Interface edits in a nanobody modelled against an acyl carrier protein

The target is an acyl carrier protein from Actinomycetes, or possibly one domain of it. Its sequence is: MSTEPTEAPARDEVESTVHRLLAEILYVEPEEVDLETGFIDLGLDSILAVEYVAQLKSELGVSETIEELHDLGTPRALVDHILAESAAA

The binder is a 117-residue nanobody (VHH) with the starting sequence: QVQLQESGGGLVQPGGSLRLSCAASGSTISGQRAGWYRQAPGKQREPVAISADGREGRYAEPVKGRFTISRDNAQNKVYLQMNSLKPEDTAVYYCWLFRLKTSERSWGQGTQVTVSS

The site on the target combines helical residues (Glu24, Ile25, Leu26, Glu32, Ile40, Asp41, Leu42, Ser46, Ile47, Leu48 and Glu51) with the loop residues Tyr27, Val28, Gly43 and Asp45. Numbering is sequential along each chain and follows no antibody scheme. All structures and outcomes here are computed, and none has been confirmed by experiment. Each mutant is made from, and compared with, the best design so far, called the parent.

The first mutant carries S103L in CDR3, where Ser103 rests against target Asp41 and hydrogen bonds to its backbone. Predicted binding is about the same, and the parent is kept. Leu103 still touches Asp41 without the hydrogen bond, and binder Arg33 gains contact with target Tyr27, so packing may offset the lost bond.

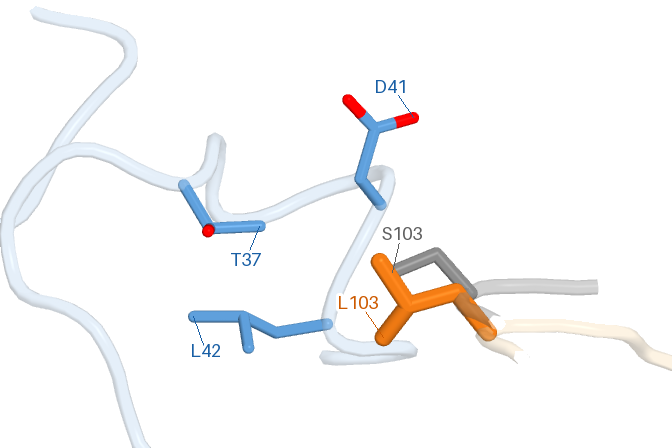
S103L is shown near target Asp41 and Leu42, with the old side chain gray, the new one orange and target residues blue. In every panel, a dashed line is a polar contact in that particular model; the description keeps to bonds found in a majority of the models.

S103G removes the side chain of the same serine, which contacts target Asp41. The modelled interaction gets much weaker, and the binder can no longer be placed reliably. Since leucine is tolerated, the likely cause is lost packing or a more flexible CDR3 rather than the missing hydroxyl alone.

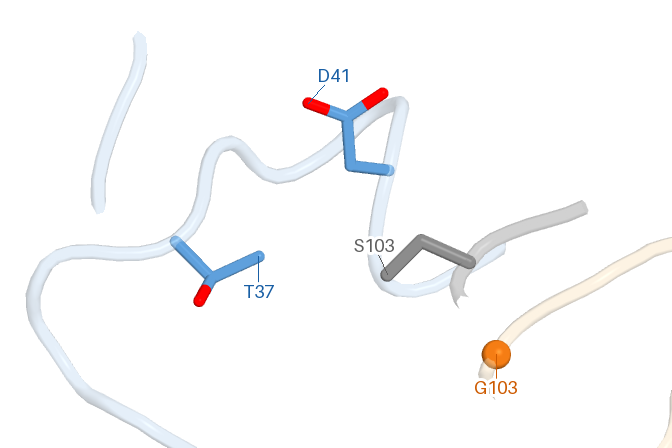
S103G is shown beside target Thr37 and Asp41.

The next mutant combines R33Y in CDR1 with R55I in CDR2. Arg33 hydrogen bonds to the backbone of target Leu26, Leu42 and Gly43 and lies against Leu26, Gly43 and Leu48, while Arg55 touches target Tyr27. The pair is predicted to weaken binding greatly, leaving no dependable model of the complex. Tyrosine probably cannot reproduce the spread of hydrogen bonds that arginine donates, although either edit could be responsible.

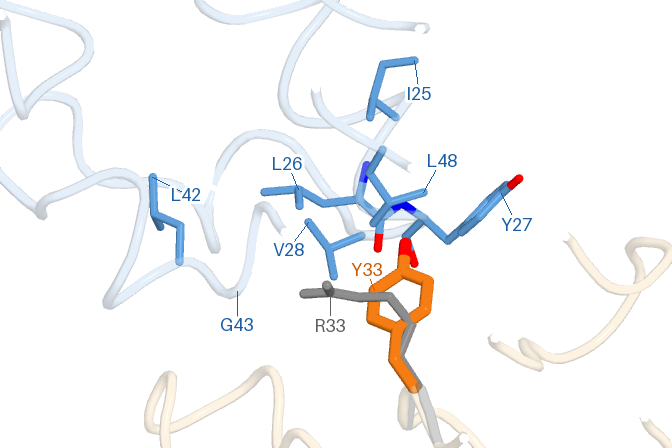
R33Y is overlaid on the parent's pose among target Leu26, Leu42, Gly43 and Leu48.

I50E puts an acid in CDR2, where Ile50 packs against target Ile47 and Leu48. Predicted binding is essentially unchanged, and the edit is not retained. Glu50 keeps the Leu48 contact but sits near the like charge of target Asp45. Binder Arg33 forms a salt bridge with Asp45 while giving up its hydrogen bonds to Leu26 and Leu42 and its contact with Leu48. That bridge may compensate for the repulsion.

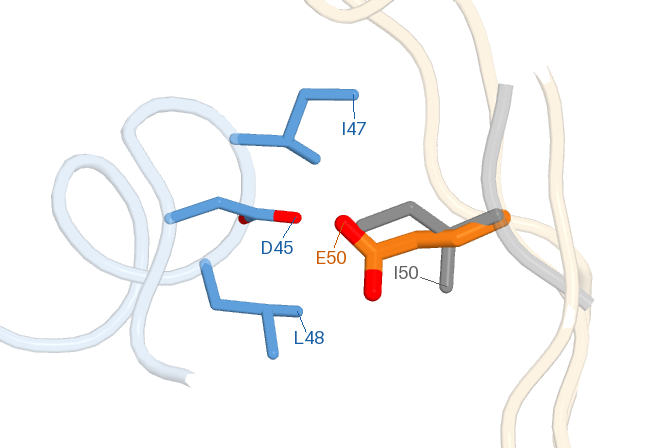
I50E is shown with target Asp45, Ile47 and Leu48.

I50M offers the same target pair, Ile47 and Leu48, a longer, unbranched side chain. Predicted binding is much weaker, and the binder's placement is uncertain. Methionine may lack the compact shape that fits here, but the contacts do not explain why it fares so much worse than glutamate.

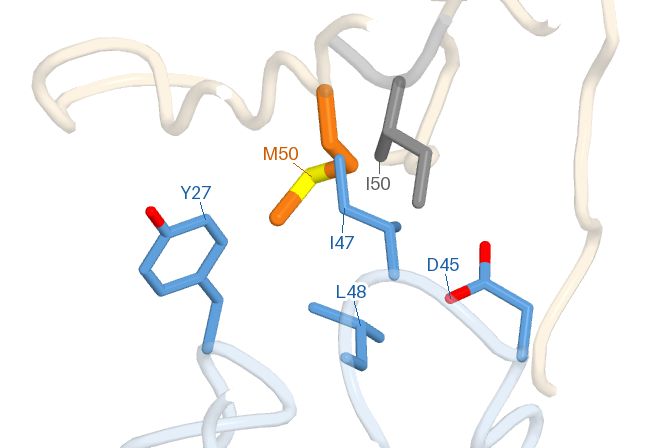
I50M is shown with target Tyr27, Asp45, Ile47 and Leu48.

I50F replaces that isoleucine, and its contacts with target Ile47 and Leu48, with an aromatic ring. This edit is predicted to weaken binding, and no reliable pose emerges. The ring may be too bulky for the space. Together, the substitutions suggest that hydrophobicity alone does not satisfy position 50.

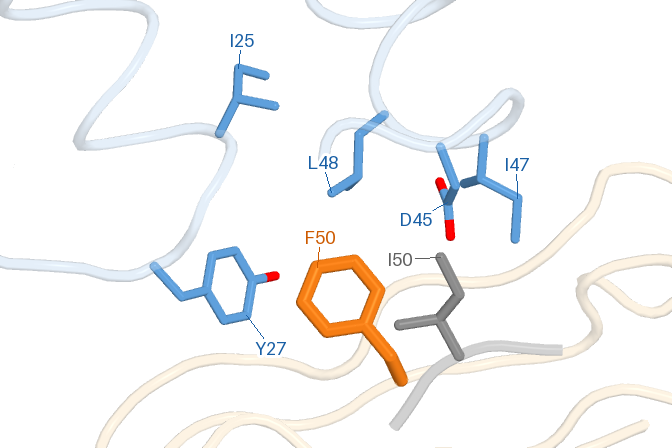
I50F is shown near target Ile25, Tyr27, Ile47 and Leu48.

R33V and F98Y together alter the residues that meet target Leu42 and Gly43: Arg33 bonds to their backbone, and Phe98 in CDR3 packs against them. The modelled interaction gets far weaker, with no trustworthy arrangement of the chains. A valine side chain cannot donate hydrogen bonds, and both mutants lacking Arg33 fare badly, which points to the arginine. An effect of the added hydroxyl at position 98 cannot be excluded.

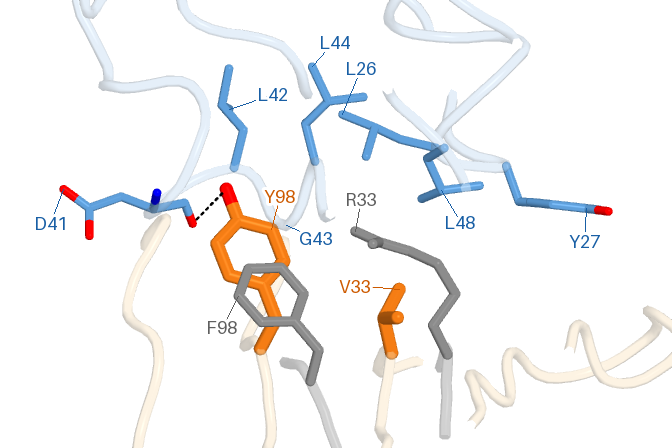
R33V and F98Y are shown around target Leu26, Leu42, Gly43 and Leu48.

Another mutant pairs F98D with L100F in CDR3. In the parent, Phe98 covers target Leu42 and Gly43, and Leu100 touches target Val28 and Leu42. Predicted binding stays about level, so the parent stands. Asp98 makes no persistent contact, Phe100 touches only Val28, and binder Arg33 leaves target Leu48. New hydrogen bonds, from binder Arg58 to target Tyr27 and from binder Thr102 to the backbone of target Ile40, may balance the lost packing.

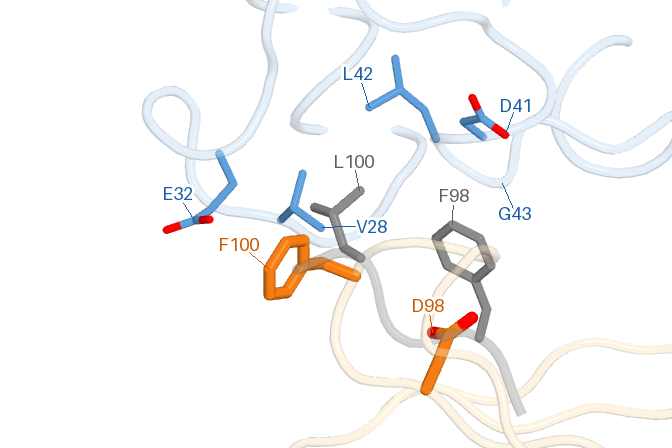
F98D and L100F are shown with target Val28, Glu32, Leu42 and Gly43.

R105H changes a CDR3 arginine that only grazes target Gly43 and Asp45. Predicted binding is stronger, and this mutant becomes the parent. His105 hydrogen bonds to the backbone of target Ile40. Binder Arg33 gains contact with target Tyr27 and a salt bridge with Asp45, while binder Ile50 trades target Leu48 for Asp45. The shorter histidine appears better placed to make a defined bond, and removing Arg105 may free Asp45 to pair with Arg33.

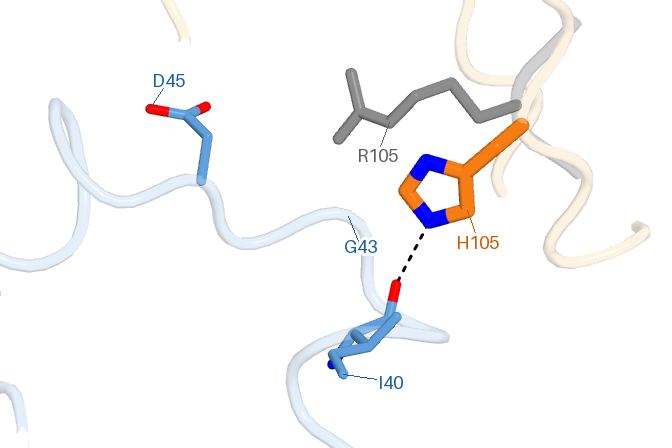
R105H is shown with target Ile40, Gly43 and Asp45.

Y59T shortens a CDR2 tyrosine that has only marginal contact with target Ile47. The modelled interaction gets weaker. Thr59 is just as marginal, so the contacts do not account for the result; the tyrosine may help support the binder's own structure.

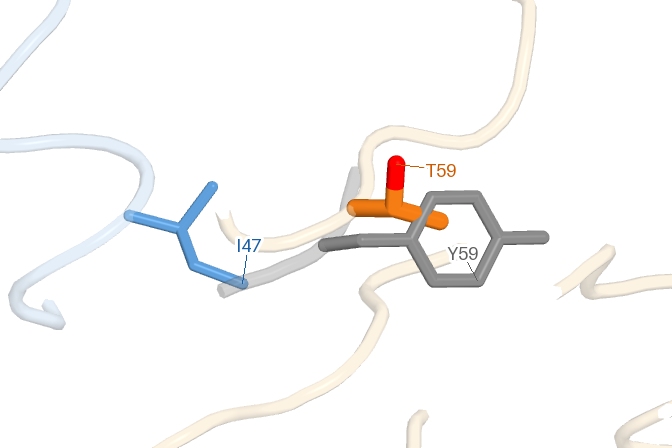
Y59T is shown beside target Ile47.

L100I moves the branch point of Leu100, which in this parent lies against target Val28, Glu32 and Leu42. The edit is predicted to weaken binding. Ile100 keeps Val28 and Leu42 but loses Glu32, and the salt bridge between binder Arg33 and target Asp45 disappears. Branching next to the backbone may fit less well in this version of the loop.

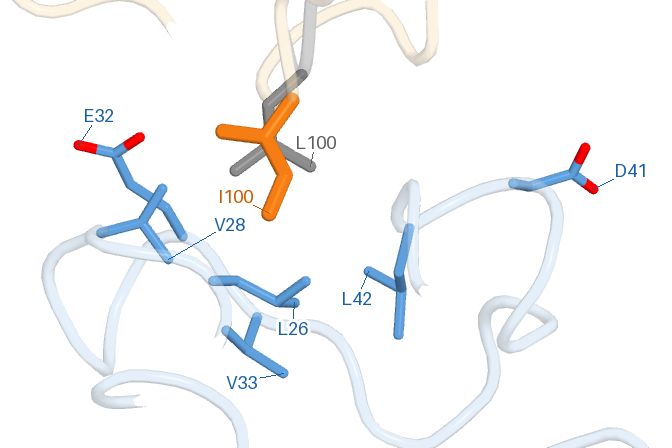
L100I is shown with target Val28, Glu32 and Leu42.

L100F is next combined with T102V. Leu100 contacts target Val28, Glu32 and Leu42, whereas Thr102, also in CDR3, has no consistent target contact. The modelled interaction gets stronger, and both edits pass into the parent. Phe100 touches the same residues as leucine, Val102 makes no lasting contact, and binder Arg33 loses its hydrogen bond to target Leu26. The ring may cover the patch more fully, or valine may favor a useful loop shape; this mutant alone cannot separate the two.

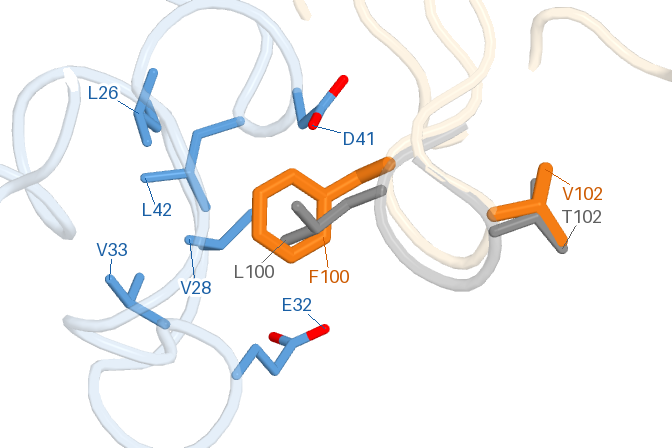
L100F and T102V are shown near target Val28, Glu32, Asp41 and Leu42.

F100I exchanges the ring lying on target Val28, Glu32 and Leu42 for isoleucine. Predicted binding hardly changes, and Phe100 stays. Ile100 holds the same contacts, and binder Arg33 regains its bond to the backbone of target Leu26. Isoleucine is thus unfavorable alongside Thr102 but matches phenylalanine alongside Val102, which suggests that T102V contributes to the preceding gain, perhaps by shaping the loop.

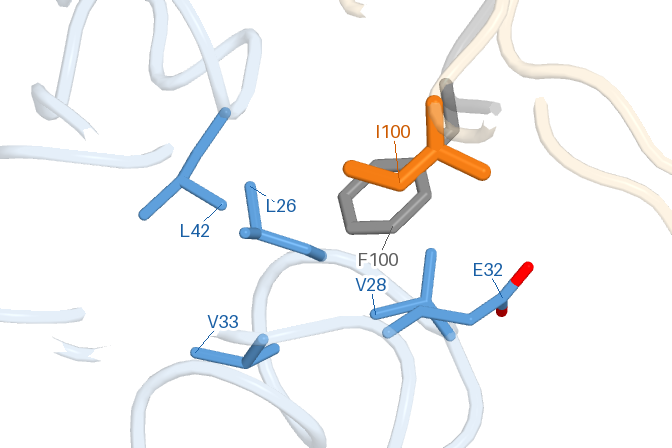
F100I is shown with target Leu26, Val28, Glu32 and Leu42.

W96Y reduces the size of a CDR3 aromatic residue that just brushes target Gly43 and Asp45. The modelled interaction is about as strong as before, and the parent is unchanged. Tyr96 has no stable target contact. Binder Ile50 regains target Leu48, while binder Arg33 loses its hydrogen bond to Leu42 and its salt bridge with Asp45. Position 96 seems peripheral enough to accept either ring.

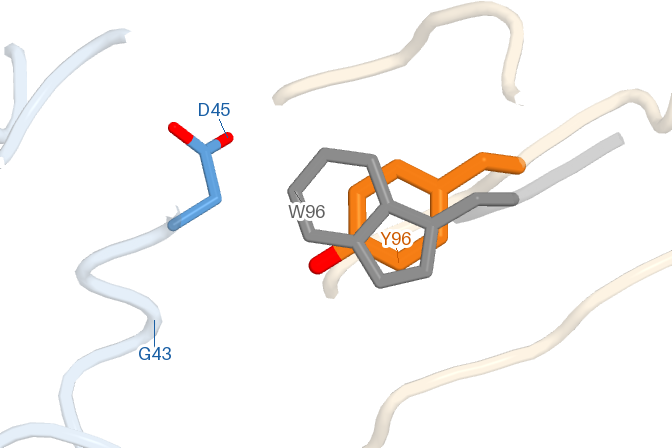
W96Y is shown beside target Gly43 and Asp45.

A52W places a large ring in CDR2, where the methyl group of Ala52 touches target Tyr27. The edit is predicted to strengthen binding and is carried forward. Trp52 spans target Tyr27 and Leu48, and binder Ile50 also reaches Leu48. The backbone of binder Gly54 now hydrogen bonds to Tyr27, and binder Arg55 to the backbone of target Glu24. Binder Arg33 gives up Tyr27, Leu48 and its bridge to Asp45. The indole probably fills hydrophobic space that alanine leaves open and settles CDR2 against the target.

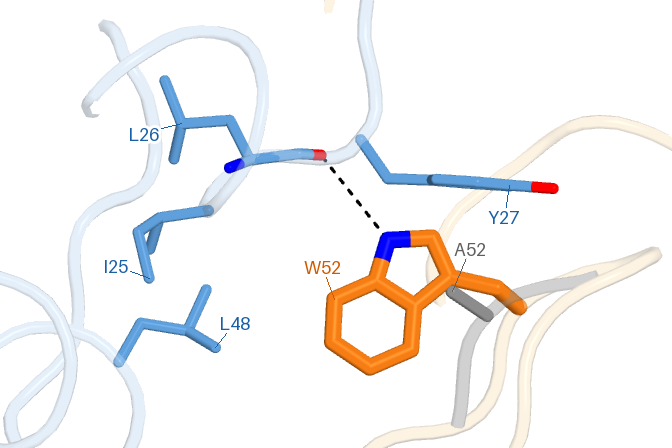
A52W is shown with target Ile25, Leu26, Tyr27 and Leu48.

F100R introduces a positive charge where Phe100 packs against target Val28, Glu32 and Leu42. Predicted binding is much weaker. Arg100 forms a salt bridge with Glu32 and still touches Val28, but it loses Leu42. The charge pair apparently cannot repay the cost of placing a very polar group on a largely hydrophobic patch.

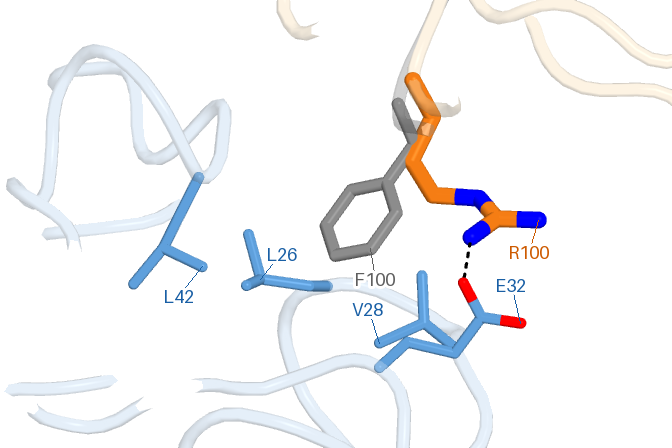
F100R is shown with target Val28, Glu32 and Leu42.

W52A and H105R together restore two starting residues. Trp52 lies on target Tyr27 and Leu48, and His105 bonds to the backbone of target Ile40. The modelled interaction gets weaker. Ala52 reaches only Tyr27, Arg105 merely skims target Gly43, and binder Gly54 loses its bond to Tyr27. The result agrees with the earlier separate gains at these positions, though the share of each reversal is unknown.

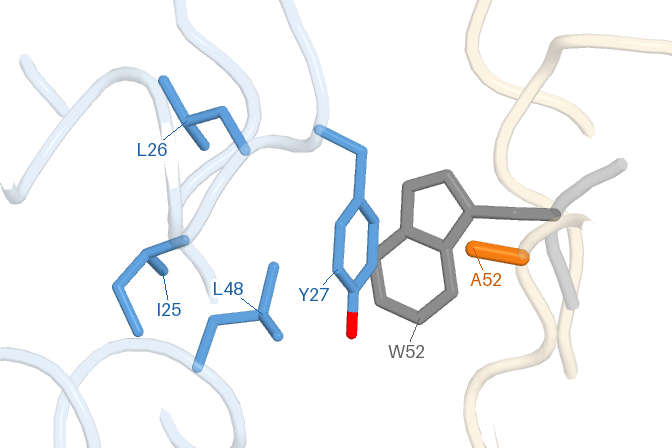
W52A is shown with target Ile25, Leu26, Tyr27 and Leu48.

W52G removes the whole side chain that spans target Tyr27 and Leu48. This edit is predicted to weaken binding sharply. Gly52 scarcely reaches Tyr27, the bond from binder Gly54 is lost, and binder Pro47 and Ile50 lose target Asp45 and Leu48, respectively. Binder Arg33 recovers Tyr27, Leu48 and the Asp45 salt bridge without rescuing the mutant. Lost packing and a looser CDR2 are both plausible causes.

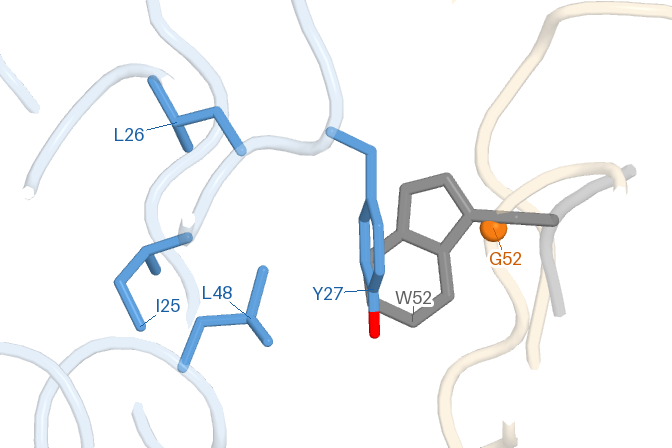
W52G is shown with target Ile25, Leu26, Tyr27 and Leu48.

The best design overall carries A52W, L100F, T102V and R105H. Its predicted binding is much stronger than that of the starting nanobody, and its interface is modelled with confidence. Its sequence is: QVQLQESGGGLVQPGGSLRLSCAASGSTISGQRAGWYRQAPGKQREPVAISWDGREGRYAEPVKGRFTISRDNAQNKVYLQMNSLKPEDTAVYYCWLFRFKVSEHSWGQGTQVTVSS

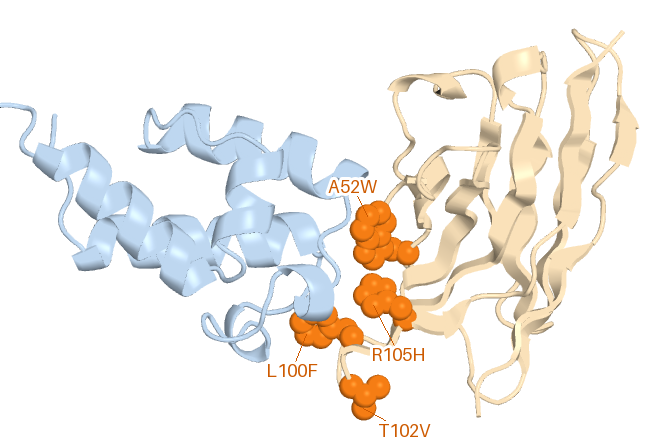
The whole final complex is shown with the target pale blue, the binder pale orange and the side chains that differ from the start as orange spheres.

Against this target, the predictions favor a binder that covers two hydrophobic patches and hydrogen bonds to the nearby backbone. The patch formed by target Tyr27, Ile47 and Leu48 is best served by a large aromatic residue, tryptophan, at binder position 52, with isoleucine at 50 and Tyr59 retained nearby. The patch at target Val28 and Leu42 suits a hydrophobic residue at position 100, either phenylalanine or isoleucine when valine occupies 102. Binder His105, Ser103 and Arg33 bond to the backbone of target Ile40, Asp41 and Gly43, respectively, although leucine also serves at 103 and the case for Arg33 rests on paired edits.

The predictions disfavor glycine at 52 or 103, methionine or phenylalanine at 50, and arginine at 100. Although the site is acidic and binder Arg58 keeps a salt bridge with target Glu51, they do not favor adding a charge pair at the expense of hydrophobic packing.